Student: The target is a YbjN domain-containing protein from Corynebacterium, possibly just one domain of it: MQQLQPLSLDRLRKLFDKRGWEYREPTQYNSLITAFTGIGFEMKLVDSSLHFVSTVSVDDVDVSRFDEVLTWCEDYNNTHAFPSLVAMKDEKRNVSALGVAYVMPGFWKYSDQQFADHVSSAIHGITTSVRDFLSTFAPSALERLGTPPSEEK

The starting minibinder is: MKRLKDMTLSEFKDLILEFKQEAYERGNKKFQRAVQELIQALNNGASIDKVEELLERAIEEREQ

In silico complex, binder last:
């Protein structure tokens, strides 16, 4: 019988270590930072909840395309349970950017199997949404990221 | 309906996807907004009581 436990960064560290995934632990924040296929992730424990966040900002996506990005994010959010997508605008840098988030709520407890499955789902879901975004708006940037993790060195 | 505390995250995600698909198919804007508000509260770290309140509100909008 699997024991249900609260979320913690220690569980995340142990899972990453078991899978051989590299990560950093910033001294200022209670978080882990990693990347898969050139996509950066911050995994932060906030009030017992585990937040997975990625932000994608590439010069290829001009700020004038913001309404296209916004509509694309709204359609994605209406047809997917997770992750949640946010269109972002940086007029100073003249780009439209994507924010992507997945939250594991801390008001539940999780078995080790549930924990591993949802961590994998968060990484996969965010990776998929970022690659879909780049395929739509910046295919050259997608090619610079390279292939999915199983083919990347 | 099953109480939120007695669900798993997987069950909750399945329910949310079902809600989003139904709201989209019906063109029910109030239901769509209720589901969006629920998810936004989760992403902002809302308490179980707040999330359950918003879930109940989404269910009410579903029935209209």
């Amino acid at each position: 019988m699997q024991q249900l436990q609260p979320l913690s960064l220690d569980r995340l560290r142990k899972l990453f270590d078991k899978r051989g995934w590299e990560y950093r632990e910033p001294t200022q924040y209670n978080s882990l930072i990693t990347a898969f296929t050139g996509i950066g992730f911050e995994m932060k424990l906030v009030d017992s909840s585990l937040h997975f966040v990625s932000t994608v900002s590439v010069d290829d996506v001009d700020v004038s395309r913001f309404d296209e990005v916004l509509t694309w994010c709204e359609d994605y959010n209406n047809t997917h349970a997770f992750p949640s997508l946010v269109a972002m605008k940086d007029e100073k840098r003249n780009v439209s950017a994507l924010g992507v988030a997945y939250v594991m709520p801390g008001f539940w407890k999780y078995s080790d199997q549930q924990f591993a499955d949802h961590v994998s789902s968060a990484i996969h879901g965010i990776t998929t949404s970022v690659r879909d975004f780049l395929s739509t708006f910046a295919p050259s940037a997608l090619e610079r990221l390279g292939t999915p993790p199983s083919e990347e060195k | 309906m099953k109480r939120l505390k007695d669900m798993t995250l997987s069950e909750f995600k399945d329910l949310i996807l079902e809600f989003k698909q139904e709201a989209y198919e019906r063109g029910n804007k109030k239901f769509q907004r209720a589901v969006q508000e629920l998810i936004q509260a989760l992403n902002n770290g809302a308490s179980i009581d707040k999330v359950e309140e918003l879930l109940e509100r989404a269910i009410e909008e579903r029935e209209q």

How does it sit?

Tutor: The binder's opening loop and first helix lie against target Trp108 and extend past Phe82 to Asn77. Its second helix meets target Ser84, Val103 and Pro105, and its third rests on target Phe107. All structures and binding changes here come from computation, with no measurement to confirm them. Each variant substitutes binder residues and is compared with the baseline, the best design so far.

Student: What about Ala46 to Gln? That loop alanine only grazes target Phe107.

Tutor: It is expected to hurt badly. Gln adds no real contact, while binder Leu17 loses target His80 and binder Leu42 loses target Phe107. The loop may need a small residue.

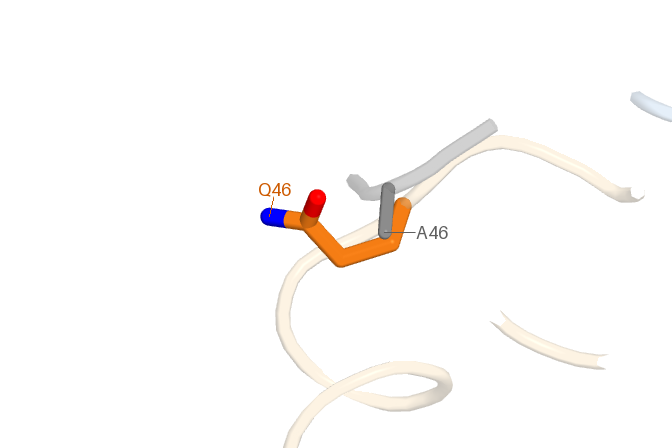
Ala46 to Gln, with the old side chain gray and the new orange; target residues, blue in these close-ups, are too distant to appear. In every panel, a dashed line is a polar contact in that particular model; the discussion ignores those that don't recur across predictions.

Student: And Ile39 to Val, in the second helix, where Ile brushes target Ser84?

Tutor: That is predicted to boost binding, and it becomes the baseline. Val also just brushes Ser84, but binder Lys20 now rests against target Asn77, and binder Gln32 against target Asn78. Removing a methyl group may let the helices settle closer.

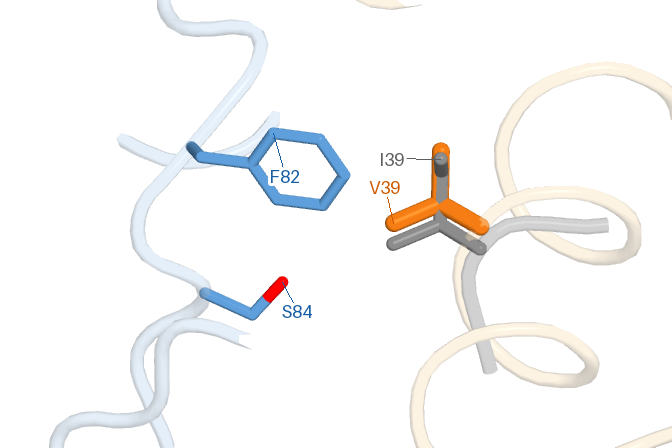
Ile39 to Val, beside target Phe82 and Ser84.

Student: Met7, in the opening loop, hydrogen-bonds to target Trp108 through its backbone. What does Met7 to Gly do?

Tutor: Predicted binding is about the same, so Met stays. Gly keeps the bond, which needs no side chain.

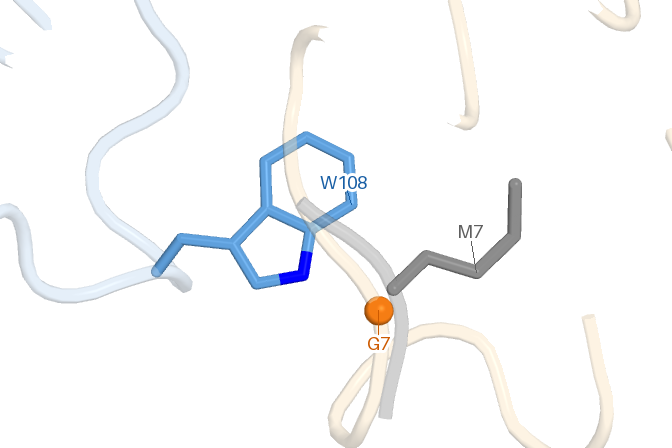
Met7 to Gly, beside target Trp108.

Student: Phe12, in the first helix, leans on target Trp108. How does Phe12 to Val fare?

Tutor: This variant is less likely to bind, by the model. Val still reaches Trp108, but the binder loses contacts with target Asn77, Asn78 and Pro105. Val is probably too short to fill the space, and its branched shape suits helices poorly.

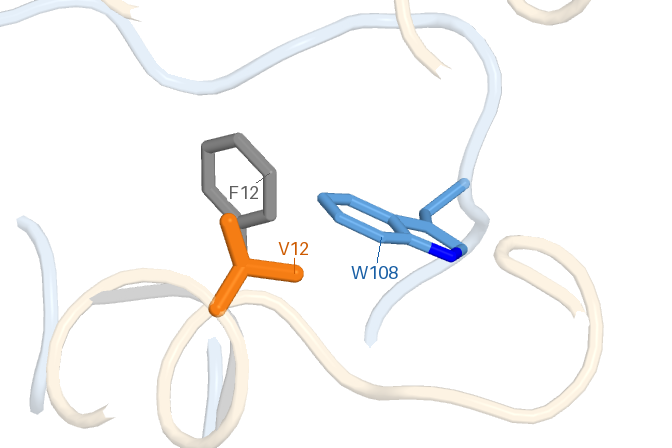
Phe12 to Val, beside target Trp108.

Student: Val39 sits at the edge of target Ser84. What about Val39 to Lys?

Tutor: It is expected to reduce affinity sharply. Lys39 touches target Ala81 and hydrogen-bonds to the backbone of Asn77 and His80. However, binder Lys20 loses its own bond to His80 and its packing against Asn77 and Asn78. The lysines seem to compete for one site.

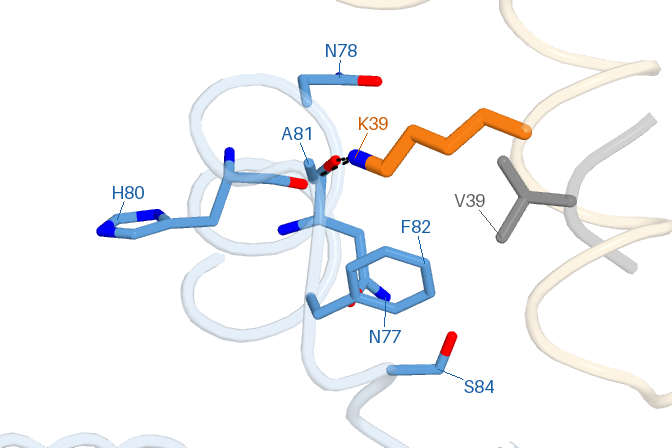
Val39 to Lys, with target Asn77, Asn78, His80, Ala81, Phe82 and Ser84.

Student: Lys20, in the first helix, bonds to that target backbone at Asn77 and His80. What if we change Lys20 to Arg?

Tutor: Little change in affinity is expected, and Lys stays. Arg keeps the same contacts, and binder Gln32 gains a hydrogen bond to target Asn78. Either long, positive side chain can apparently serve the backbone carbonyls.

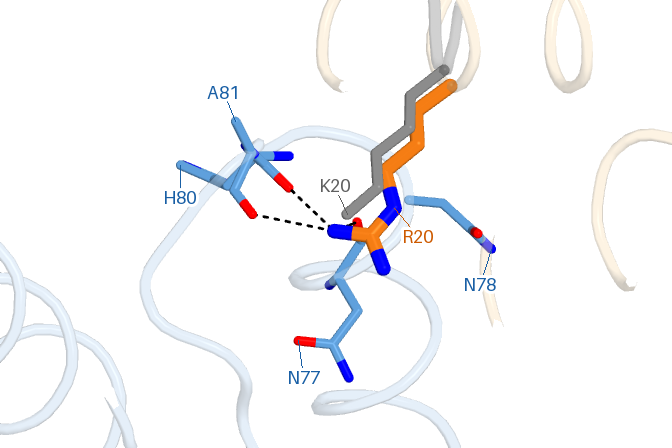
Lys20 to Arg, with target Asn77, Asn78, His80 and Ala81.

Student: Ile48, in the third helix, lies against target Phe107. And Ile48 to Trp?

Tutor: That is predicted to diminish binding greatly. Trp still meets Phe107, but binder Leu42 loses target Pro105, and binder Gln32 trades packing for a hydrogen bond at target Asn78. The large ring may push the binder out of position.

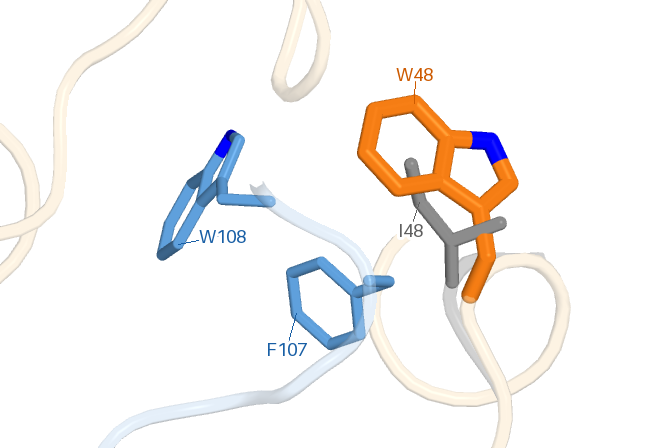
Ile48 to Trp, beside target Phe107 and Trp108.

Student: Suppose we combine Lys20 to Thr, Gln32 to Asn and Ser47 to Pro. Lys20 bonds to the target backbone, Gln32 touches target Asn78, and the loop residue Ser47 skims target Phe107.

Tutor: Together they are expected to hurt considerably. Thr20 loses the backbone bonds, Asn32 hardly reaches Asn78, and Pro47 remains marginal. Elsewhere contacts shift, and binder Ser10 loses a hydrogen bond to target His118. Shortening Lys20 is a plausible cause, but the substitutions cannot be separated.

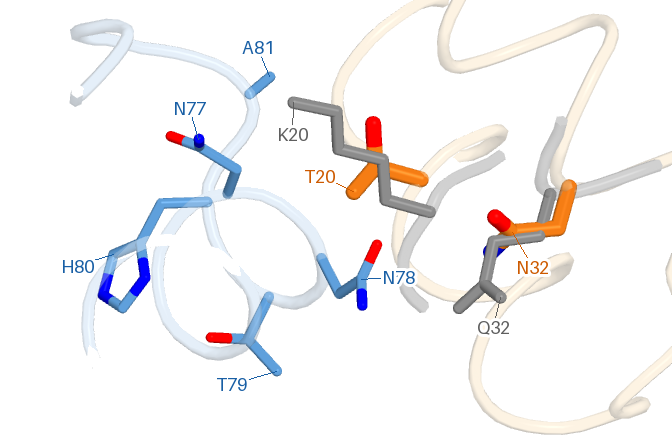
Lys20 to Thr and Gln32 to Asn, with target Asn77, Asn78, Thr79, His80 and Ala81.

Student: What about Ala46 to Ile, putting a hydrophobic side chain on the fringe of target Phe107?

Tutor: By the model, it is far less likely to bind. Ile gains nothing at Phe107, and binder Lys20 and Gln32 lose packing against target Asn77 and Asn78, respectively. With Gln and Ile both unfavorable, size seems to matter more than polarity.

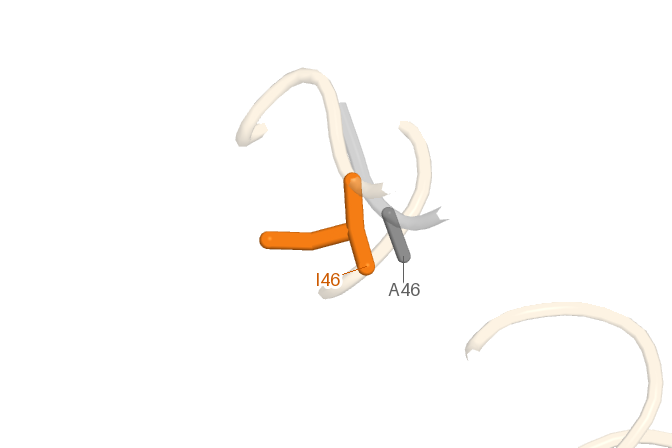
Ala46 to Ile, with no target residue near enough to draw.

Student: Leu4, in the opening loop, touches target Phe107 and Trp108, and its backbone bonds to Trp108. How about Leu4 to Ile?

Tutor: Predicted affinity holds roughly steady, so Leu stays. Ile preserves those contacts, though binder Gln32 slips off target Asn78. Either isomer appears able to cover the rings.

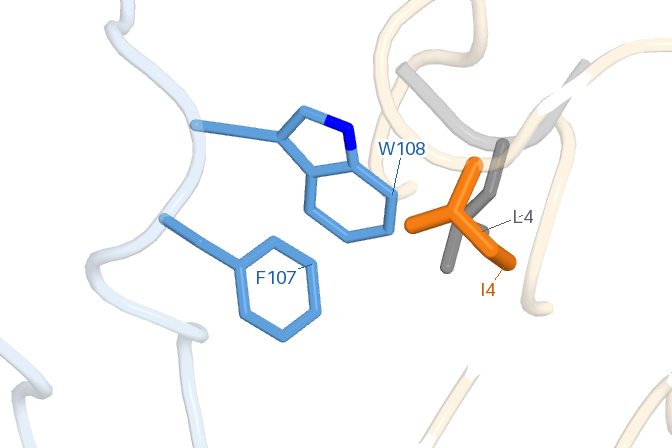
Leu4 to Ile, beside target Phe107 and Trp108.

Student: And Phe12 to Leu, at the contact with target Trp108?

Tutor: It is expected to make little difference, and Phe is retained. Leu keeps that contact, although binder Leu42 loses target Pro105 and Phe107, and binder Gln32 loses target Asn78. Compared with Val, this suggests that position 12 needs hydrophobic reach more than an aromatic ring.

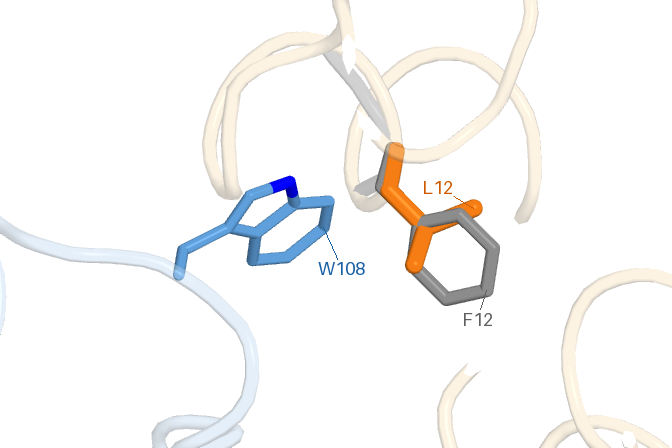
Phe12 to Leu, beside target Trp108.

Student: Lys13, in the first helix, lies along target Phe82 and hydrogen-bonds to Tyr102. What does Lys13 to Ser do?

Tutor: It is expected to reduce affinity. Ser loses both interactions and only grazes target Ala81. Lysine probably fits because its carbon chain covers a ring while its amine reaches a hydroxyl.

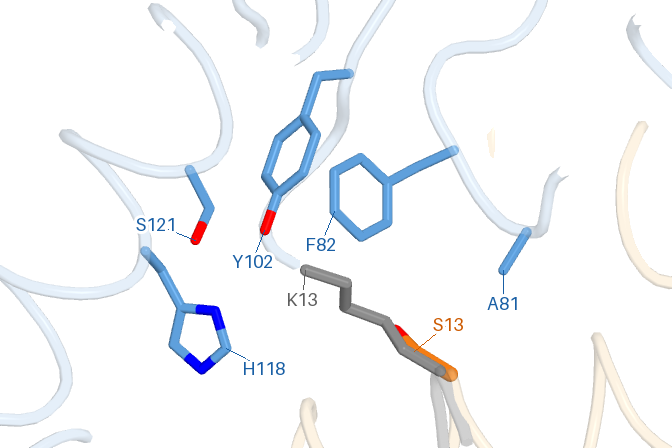
Lys13 to Ser, with target Ala81, Phe82, Tyr102, His118 and Ser121.

Student: Consider Leu9 to Lys, Ser10 to Ala and Leu42 to Ile together. In the first helix, Leu9 nestles among target Met104, Pro105, Trp108, Tyr110 and His118, and Ser10 bonds to His118. In the second, Leu42 covers target Pro105 and Phe107.

Tutor: The combination is predicted to diminish binding severely. The model finds no reliable placement for the binder, so the new contacts are unknown. Burying a charge in the largely hydrophobic pocket around position 9 is the likeliest problem, though no variant isolates it.

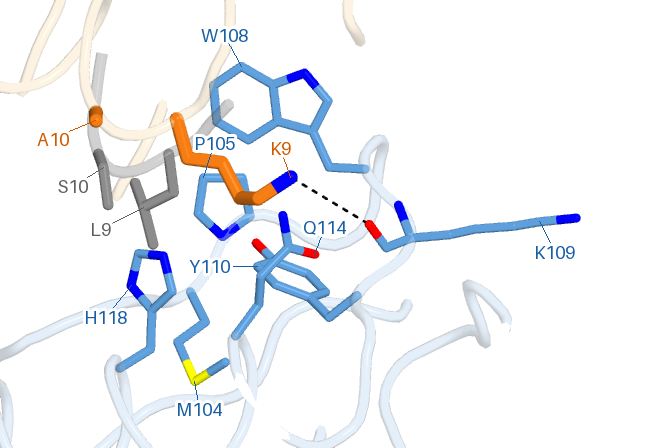
Leu9 to Lys and Ser10 to Ala, with target Met104, Pro105, Trp108, Lys109, Tyr110, Gln114 and His118.

Student: What about Leu42 to Asp alone, where Leu meets target Pro105 and Phe107?

Tutor: That is expected to hurt a great deal. Asp loses both and scarcely reaches target Val103. Binder Lys13 leaves target Phe82 and Tyr102 for the backbone of Val103, amid other rearrangements. A carboxylate is probably costly to bury against this nonpolar surface.

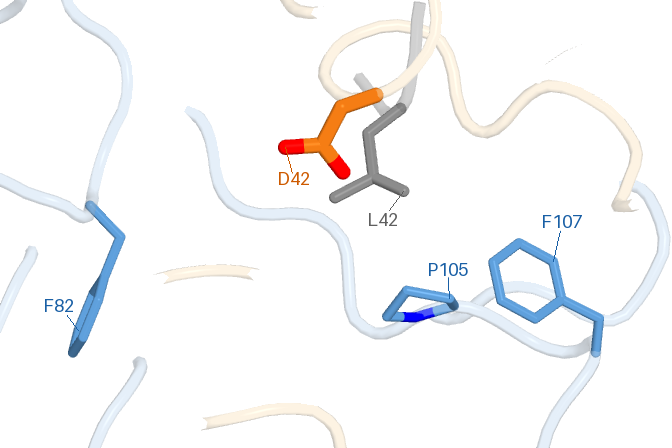
Leu42 to Asp, with target Phe82, Pro105 and Phe107.

Student: And Leu42 to Val, facing the same target residues?

Tutor: It is expected to enhance affinity, and this is the new baseline. Val touches target Val103 and Pro105 only lightly, so the contacts do not explain the gain. Perhaps a smaller side chain eases crowding, provided it stays nonpolar.

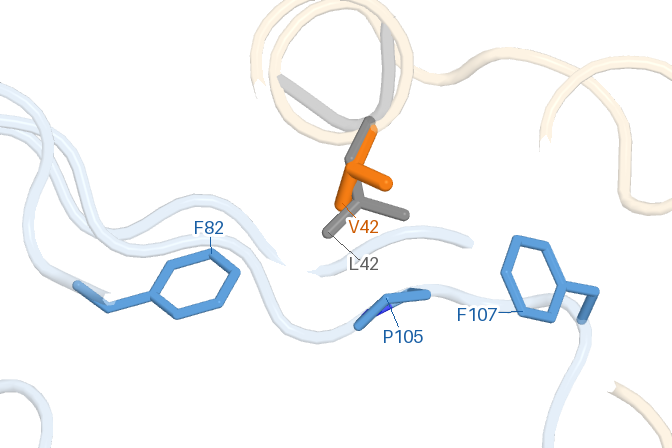
Leu42 to Val, with target Phe82, Pro105 and Phe107.

Student: Asn43, in the second helix, hydrogen-bonds to target Ser84. How does Asn43 to Val compare?

Tutor: It is about as likely to bind, by the model, so Asn stays. Val gives up the bond and brushes target His51, Phe82, Ser84, Ala101 and Val103, while binder Leu17 gains target Ala81. These light contacts may offset the loss.

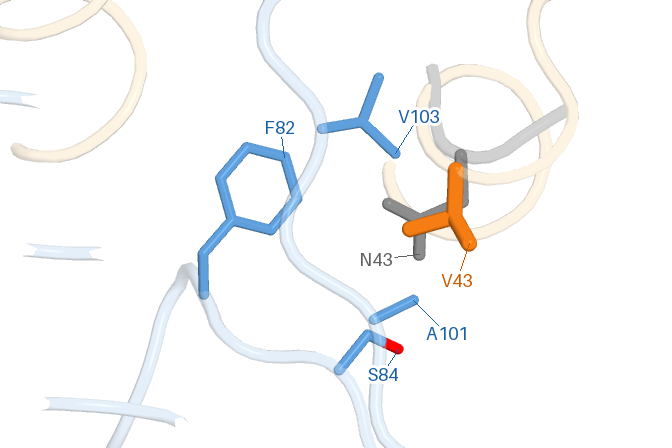
Asn43 to Val, with target Phe82, Ser84, Ala101 and Val103.

Student: What about Leu9 to Met, Leu17 to His and Tyr24 to Leu, all in the first helix? Leu9 fills the pocket by target Trp108, Leu17 touches target His80, and Tyr24 has no stable target contact.

Tutor: This set is predicted to boost binding, and all three substitutions enter the baseline. Met9 keeps the pocket contacts and adds target Tyr102. His17 merely skims target Ala81, while Leu24 settles against target Asn78. Flexible Met may fill the pocket better, and Leu24 may extend the interface, but the credit belongs to the set.

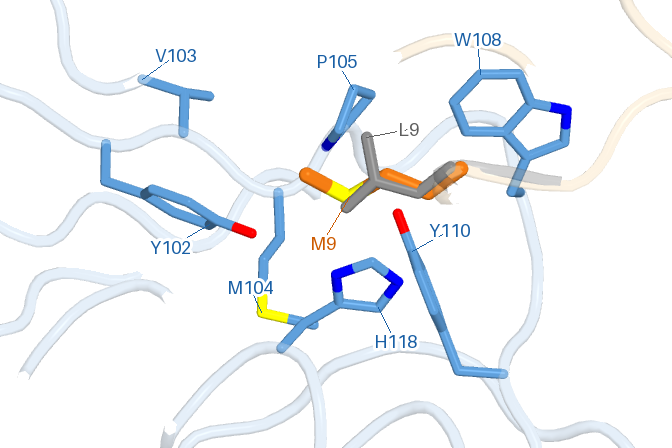
Leu9 to Met, with target Tyr102, Val103, Met104, Pro105, Trp108, Tyr110 and His118.

Student: Suppose we take Ser10 to Gly, Gln36 to Asn and Asn43 to Val. Ser10 now only grazes target His118, Gln36 in the second helix rests on target Asn77, and Asn43 contacts target Ser84 and Val103.

Tutor: No clear change in binding is predicted, so the baseline stands. Gly10 remains marginal, Asn36 hydrogen-bonds to target Asn78, and Val43 again trades its bond for light contacts. Binder Val42 also gains target Phe82. Gains and losses may cancel.

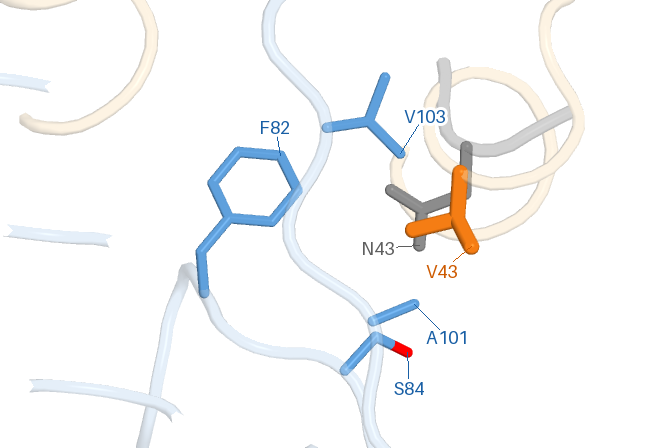
Asn43 to Val, with target Phe82, Ser84, Ala101 and Val103.

Student: Gln32, in the second helix, lies against target Asn78. What does Gln32 to Tyr do?

Tutor: It is expected to reduce affinity substantially, so Gln stays. Tyr keeps the contact and adds a hydrogen bond to the backbone of Asn78. The contacts leave this result unexplained.

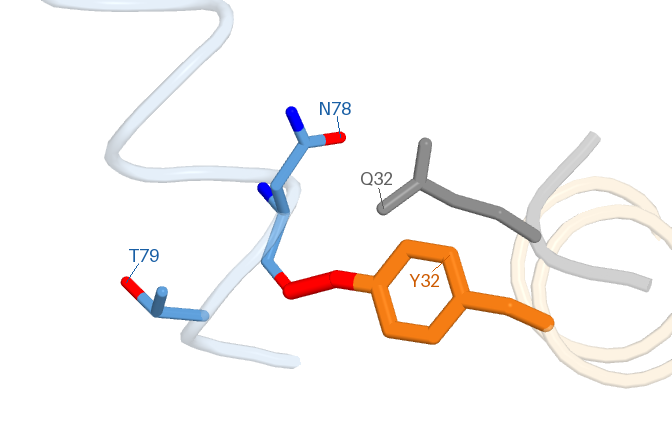
Gln32 to Tyr, beside target Asn78 and Thr79.

Student: Which design comes out best?

Tutor: The one carrying Leu9 to Met, Leu17 to His, Tyr24 to Leu, Ile39 to Val and Leu42 to Val. It has a confidently predicted interface and is far more likely to bind than the start, by the model.

Its sequence is: MKRLKDMTMSEFKDLIHEFKQEALERGNKKFQRAVQELVQAVNNGASIDKVEELLERAIEEREQ

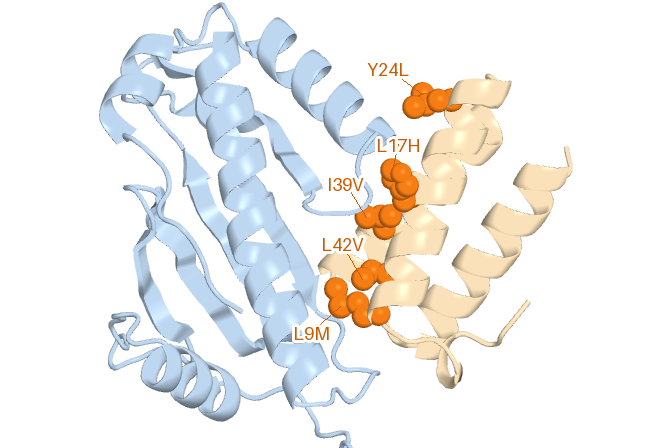
The final complex, with the target pale blue, the binder pale orange and side chains that differ from the start as orange spheres.

Student: So what does this target want from a binder?

Tutor: The predictions favor hydrophobic cover around target Pro105, Phe107 and Trp108. On the binder, that means Met or Leu at 9, Leu or Ile at 4, Phe or Leu at 12, and Ile48 and Val51, with backbone hydrogen bonds from positions 4 and 7 to target Trp108.

They also favor long, positive side chains on the binder: Lys13 across target Phe82 to Tyr102, and Lys or Arg at 20 for the target backbone at Asn77 and His80. Binder Leu24, Gln32 and Gln36 line that polar edge. Compact Val is preferred at binder positions 39 and 42, while 43 accepts Asn or Val.

On the binder, they disfavor added bulk at 32, 46 and 48, Val at 12, Ser at 13, a competing Lys at 39, Asp at 42 and probably charge at 9. A new hydrogen bond alone does not mean better predicted binding.